# A minibinder interface on a PqqD family protein

The binder covers a surface of the PqqD family protein from Alicyclobacillus fastidiosus that runs across a sheet of strands, over its exposed edge and onto the neighboring helices. Every structure and binding outcome described here comes from prediction, not measurement.

Target sequence: MADQFKISPHLEVVEADDEWIVLNASNYTITKLNKSGGQILSLLKNPASLRGMVDHLRDQYANVDQHTESEISAFLQELLEIGLVEPVNS

Starting binder, 76 residues: ESAVKAILRAIYRLAEKAGGFPAVESKSFFPIHLYIPPGPPSKEARERLRNAKNPEEKARVAFEIFQESLEAARKQ

Structure prediction before any mutation:
Amino acid sequence: MADQFKISPHLEVVEADDEWIVLNASNYTITKLNKSGGQILSLLKNPASLRGMVDHLRDQYANVDQHTESEISAFLQELLEIGLVEPVNS
Amino acid sequence: ESAVKAILRAIYRLAEKAGGFPAVESKSFFPIHLYIPPGPPSKEARERLRNAKNPEEKARVAFEIFQESLEAARKQ
């Protein structure tokens, strides 16, 4: 049922050149993401599913790896673990 | 915001000089570089961050917290 996700509250997000820098004011951590990772995080400003994340990246990048869903899923799990993303409850 | 961007970039560069962010799963299409301060911020630092009313103030206080944390870590 809860297969949608969104960014956690209290993040300060800044794109600097081709990097994304995220301050998590809740746990005082700083995270750097590449451009593709930052675009996923930006998409999650509104609740989105894994499929929605995959579709968004395929629209943005013509040569996305055929293992893209697996890599996005692993990335999402890492974001959940470090507190940048939380599941949406129903 | 230009000022917020400059402050957050300065924090990143301080962490990089201190030995860099840990790289996890370097073969990942989405590499993540995470910096965790060596210990919790002081009560005073937490209050300053909580009382910050806008992103620029939050970024300035965060800079102070990480700068202090990095200096303390280097003394060890």

In the starting model, binder helices 1 and 3 lie on the target's sheet, while binder strand 2 pairs with the backbone of target Ile30 and Lys32. The loop before that strand reaches the target's helices, and the segment after it wraps around target Tyr28. Each mutant is made from and compared with the reference, the best design up to that point.

## The target's helices and sheet face

The first mutant carries F30L and F66H, and next to the reference it is predicted to bind far worse. Binder Phe30 normally sits among target Ser36, Gly37, Leu57, Glu71, Ile72 and Phe75, while binder Phe66, on helix 3, covers target Tyr28, Thr29 and Ile30. The mutant cannot be placed reliably on the target, so its contacts are unknown. A smaller side chain at one site and a more polar one at the other could each weaken hydrophobic packing. Neither change is kept.

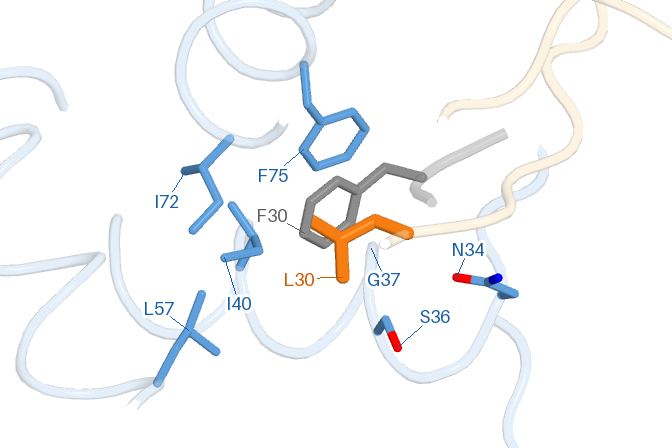
F30L is shown near target Ser36, Ile72 and Phe75, with the old side chain gray, the new one orange and target residues blue. The close-ups each come from a single predicted structure, whose polar contacts are dashed; a bond that most other predictions lack is treated as absent in the text.

The next mutant combines E25R and A62M, and the computed verdict is stabilizing for binding. On binder strand 1, Glu25 only grazes target Glu78, whereas Arg25 forms a salt bridge with target Glu71 and rests on Ala74. On helix 3, Ala62 touches target Leu23, while the longer Met62 reaches target Tyr28 and Ile30. A positive charge plausibly suits the acidic helix, and methionine the nonpolar sheet, but their contributions cannot be separated. Both enter the reference.

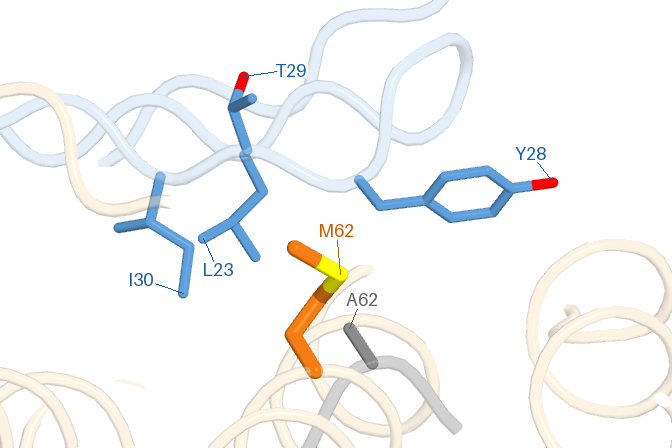
A62M is shown with target Leu23, Tyr28, Thr29 and Ile30.

Within the binder, F29R and P55V together increase predicted affinity. Loop residue Phe29 lies against target Glu71 and makes backbone hydrogen bonds to it and to Asn34. Arg29 keeps the Asn34 bond, hydrogen-bonds to target Thr68 and forms a salt bridge with Glu71. Val55, on helix 3, touches target Glu12 as proline did. Binder Arg25 also gains salt bridges to target Glu78 and Glu81, although binder Phe30 loses target Gly37 and Leu57. Better charge pairing is a plausible explanation, and both changes are carried forward.

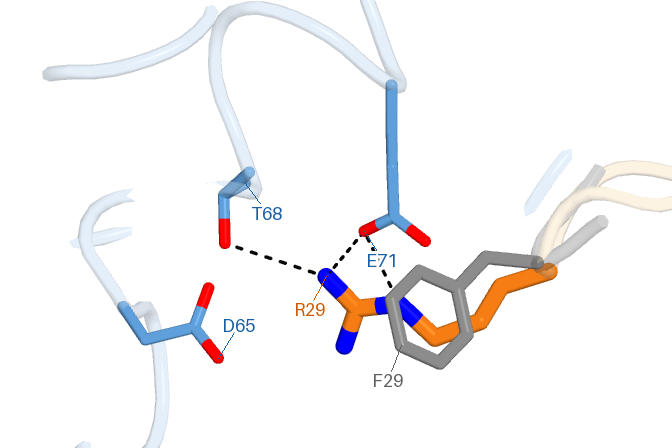
F29R is shown with target Asp65, Thr68 and Glu71.

For R9Y, the bottom line is essentially unaffected binding in the prediction. Arg9, on binder helix 1, forms a salt bridge with target Asp17, while Tyr9 merely brushes target Ala16. That bridge appears to contribute little, and the reference keeps arginine.

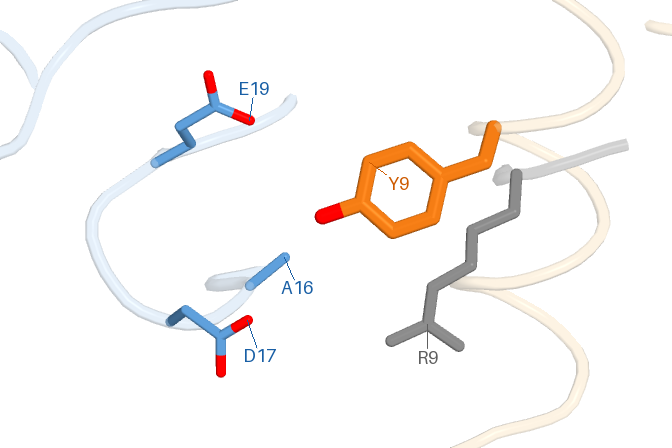
R9Y is shown with target Ala16, Asp17 and Glu19.

## The paired strand and its surroundings

Next to the reference, the mutant with Y35K and P41A is predicted to bind much more weakly. Tyr35, on binder strand 2, pairs with the backbone of target Ile30 and lays its ring against Ile30 and Lys32. Lys35 retains only the backbone bond and brings a positive charge near the target lysine. In the following loop, Ala41 gives up the contact that Pro41 makes with target Tyr28, and binder Pro37 loses that ring too. Either loss of packing could matter, and both changes are dropped.

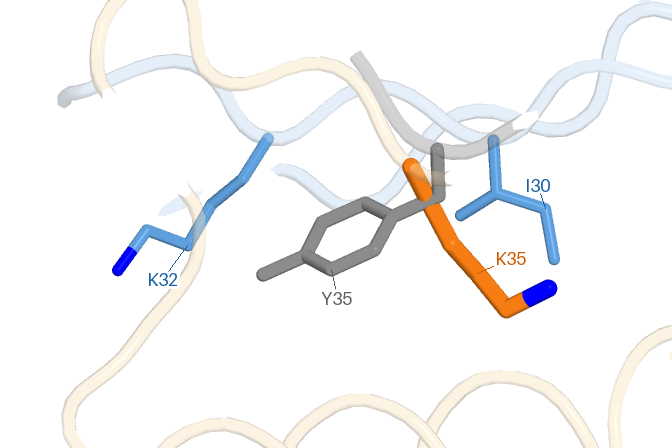
Y35K is shown with target Ile30 and Lys32.

The single change K5L is modelled as stabilizing for binding. On binder helix 1, both lysine and leucine contact target Ala16. Elsewhere, binder Arg9 gains a salt bridge to target Glu19 and binder Met62 reaches target Leu23, while binder Pro31 eases off target Asn34. Leucine may better suit this nonpolar patch, though its direct contact alone does not explain the gain. Leu5 joins the reference.

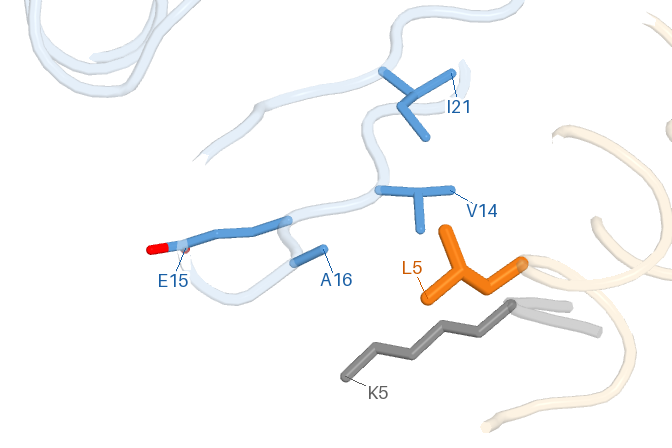
K5L is shown with target Val14, Glu15, Ala16 and Ile21.

P31G sharply decreases the binder's predicted affinity. This loop position, just before strand 2, only skims target Lys32, Leu33 and Asn34 with either residue. Its surroundings shift, however: binder Arg25 loses its salt bridges to target Glu78 and Glu81, while binder Ser26 and Phe30 gain hydrogen bonds to target Glu78 and Asn34, respectively. Proline restricts the backbone and glycine frees it, so Pro31 probably serves to hold the loop in shape. It stays.

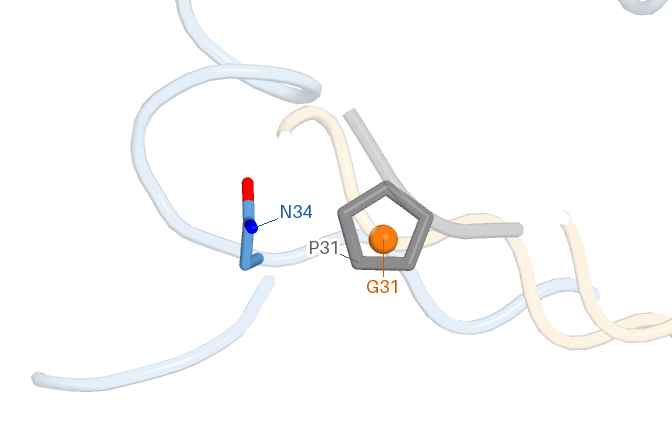
P31G is shown beside target Asn34.

The result for Y35H with L49Q is much poorer predicted binding. His35 preserves the backbone bond to target Ile30 but not the tyrosine's packing against it. On binder helix 2, Leu49 touches target Ala25 and Tyr28; Gln49 keeps Tyr28 and hydrogen-bonds to it, but leaves Ala25. Helix 1 also loses contacts with target Val14, Ala16 and Ile21. Both changes put more polar groups at packing sites, which may account for the decline, and neither is retained.

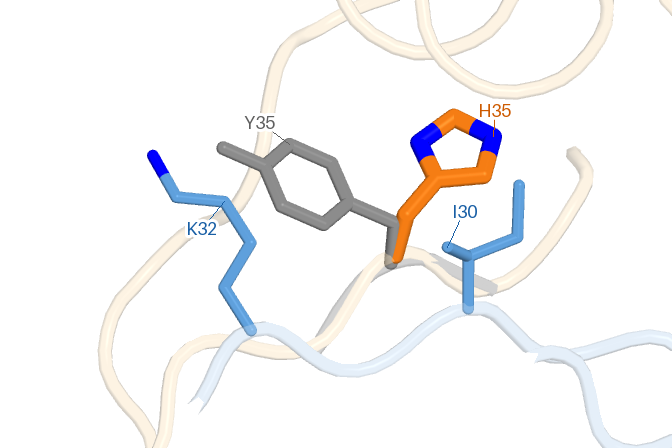
Y35H is shown with target Ile30 and Lys32.

The mutant with L8I and K58M is predicted to bind about as well as the reference. On binder helix 1, Ile8 keeps leucine's contacts with target Val14 and Ile21 and adds Leu23. On helix 3, Met58 still touches target Glu12 but trades lysine's salt bridge for packing against target Leu23 and Ala25. Binder Tyr12 and Tyr35 meanwhile lose packing with target Ile21 and Ile30, respectively. Gains and losses may cancel, and the reference is unchanged.

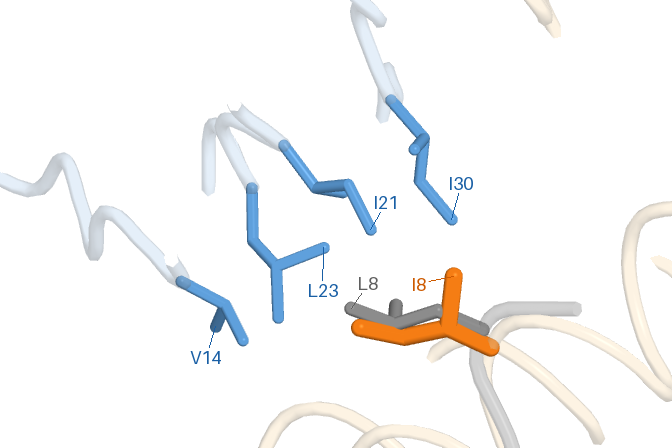
L8I is shown with target Val14, Ile21, Leu23 and Ile30.

## The loop facing the target's helices

Pairing P31G with H33I is computed to be strongly destabilizing for binding. Ile33, on binder strand 2, maintains the backbone bond to target Lys32 but lacks histidine's packing against it. Gly31 again makes little contact, and binder Arg25 again loses its bridges to target Glu78 and Glu81. Since P31G alone produces a similar rearrangement and a large decline, the effect of H33I remains unclear. Both are discarded.

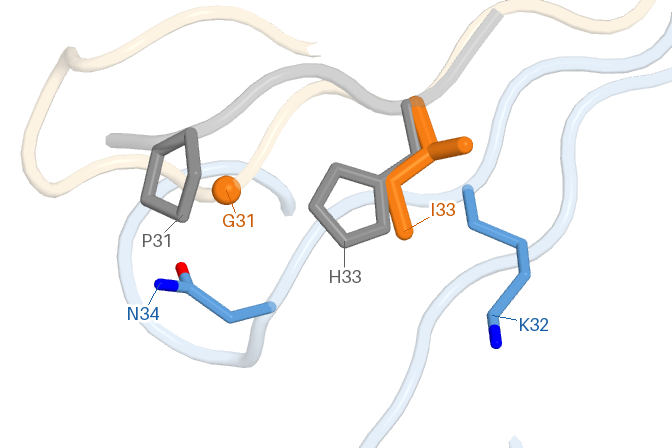
H33I and P31G are shown with target Lys32 and Asn34.

Within the same loop, R29I decreases predicted affinity. Ile29 behaves like the original phenylalanine, lying against target Glu71 and making backbone hydrogen bonds to it and to Asn34. The arginine's salt bridge to Glu71 and hydrogen bond to target Thr68 disappear, as do the bridges from binder Arg25 to target Glu78 and Glu81. This isolated change supports a preference for a positive, hydrogen-bonding side chain here, and Arg29 remains.

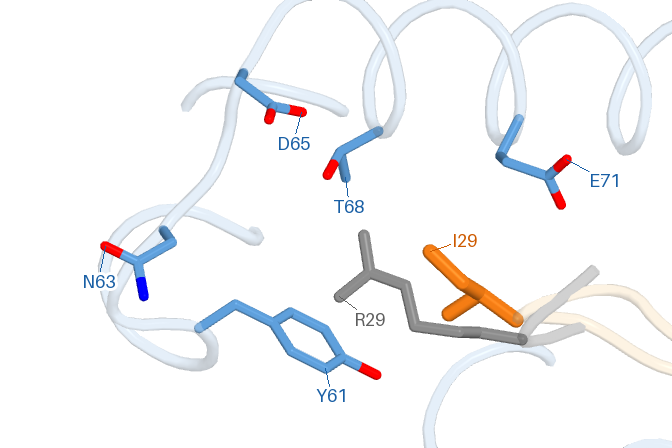
R29I is shown with target Asp65, Thr68 and Glu71.

The bottom line on F30I with F66L is far poorer modelled binding. Binder Phe30 contacts target Ser36, Ile40, Glu71, Ile72 and Phe75, of which Ile30 reaches only Phe75. On helix 3, Leu66 has no stable contact to replace that of Phe66 with target Ile30. Binder Arg29 also loses its backbone bond to target Asn34. The smaller side chains seem unable to fill the space left by the rings, although the two positions are never changed separately. Both phenylalanines stay.

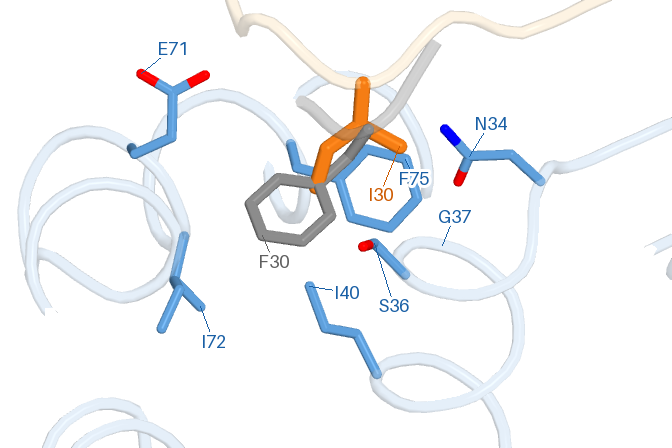
F30I is shown with target Ser36, Ile40, Glu71, Ile72 and Phe75.

## Around target Ile30, Glu71 and Tyr28

Next to the reference, the mutant with Y12M and S28D is predicted to bind better. On binder helix 1, Met12 preserves tyrosine's contacts with target Ile21 and Lys32 and adds Ile30, perhaps because its flexible chain adapts to the sheet. In the loop, Asp28 touches target Glu71 as serine did, but now places like charges close together. That contact offers no explanation for the gain, and neither change is isolated. Both are carried forward.

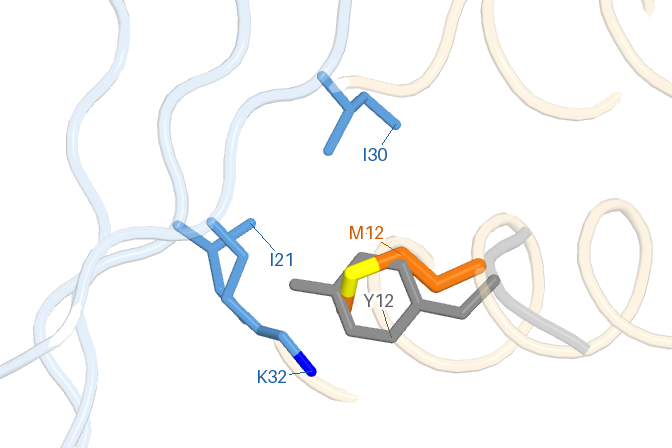
Y12M is shown with target Ile21, Ile30 and Lys32.

For D28S with P37E, the computed verdict is strongly destabilizing. Ser28 stays against target Glu71 and removes the like-charge pairing. Just after binder strand 2, Pro37 rests on target Tyr28, which Glu37 hardly reaches. Because earlier references tolerate Ser28, the loss of proline's packing and rigidity is the likelier cause, though this is an inference. The reference keeps Asp28 and Pro37.

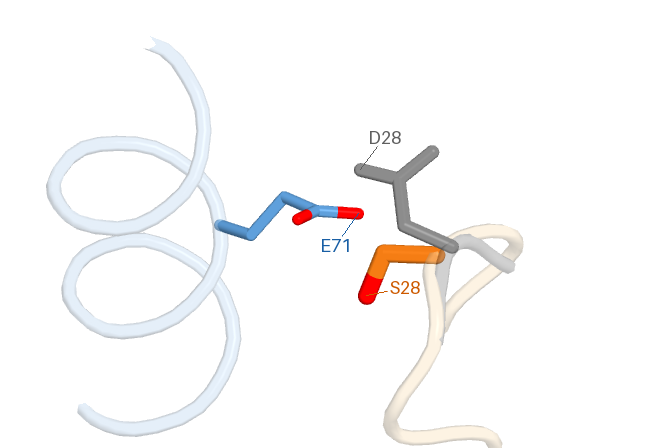
D28S is shown beside target Glu71.

On its own, Y35R greatly decreases predicted affinity. Arg35 retains both the backbone bond and the packing with target Ile30, so those contacts do not explain the decline. Nearby, binder Met12 loses target Ile21 and Lys32, and binder Met62 loses target Ile30, though binder Phe66 regains it. The tyrosine ring may help organize this cluster, a reading consistent with the lysine and histidine mutants. Tyr35 is retained.

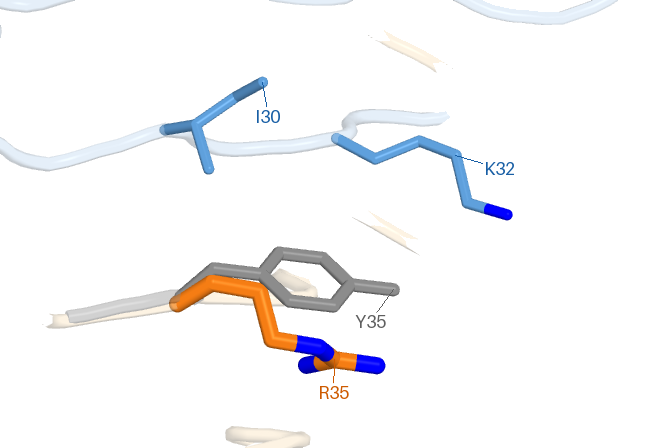
Y35R is shown with target Ile30 and Lys32.

With I36V and R46E, expected binding is essentially unaffected. In the binder loop, Val36 touches target Thr29 as isoleucine does. On helix 2, Glu46 keeps arginine's packing against target Tyr28 and adds a hydrogen bond. The preserved contacts suggest some tolerance for size at one site and charge at the other. Neither change is adopted.

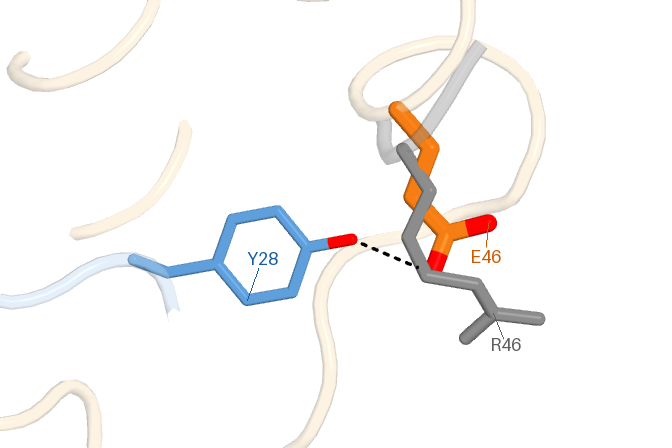
R46E is shown beside target Tyr28.

## The whole interface

The best design is the reference established by Y12M and S28D. It carries K5L, Y12M, E25R, S28D, F29R, P55V and A62M, has a confidently modelled interface and is predicted to bind far better than the starting binder.

Final sequence: ESAVLAILRAIMRLAEKAGGFPAVRSKDRFPIHLYIPPGPPSKEARERLRNAKNVEEKARVMFEIFQESLEAARKQ

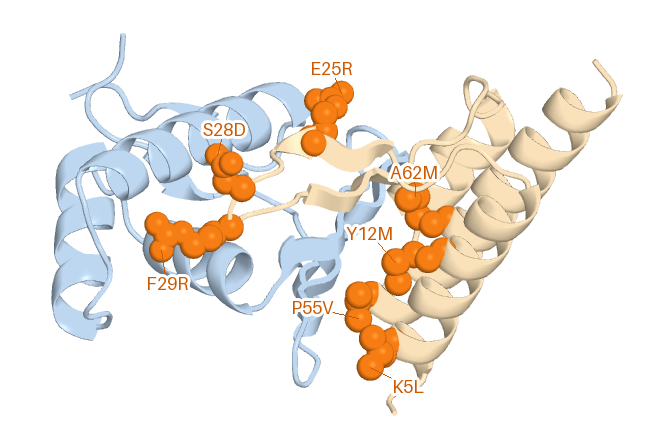
The final complex is shown with the target pale blue, the binder pale orange and side chains that differ from the start as orange spheres.

The predictions favor a binder that pairs a strand with target Ile30 and Lys32 and packs closely on both sides of it. Tyrosine is preferred at binder position 35, with nonpolar residues covering the sheet: Leu5, and Met12 and Met62, each of which arrived with a partner change. Paired changes also support keeping Phe30 in the pocket by target Phe75, Phe66 on helix 3, and Pro37, Pro41 and Leu49 around target Tyr28.

Along the acidic helix bearing target Glu71 and Glu78, the predictions favor arginine at binder position 29 and probably 25, with Pro31 apparently shaping the loop; an aspartate at 28 is tolerated. They disfavor glycine at 31, a nonpolar residue at 29, a positive side chain at 35, and shrinking both phenylalanines. Backbone pairing persists in several mutants predicted to bind far worse, so this target appears to need well-fitted side chains and a firm loop as well as the paired strand.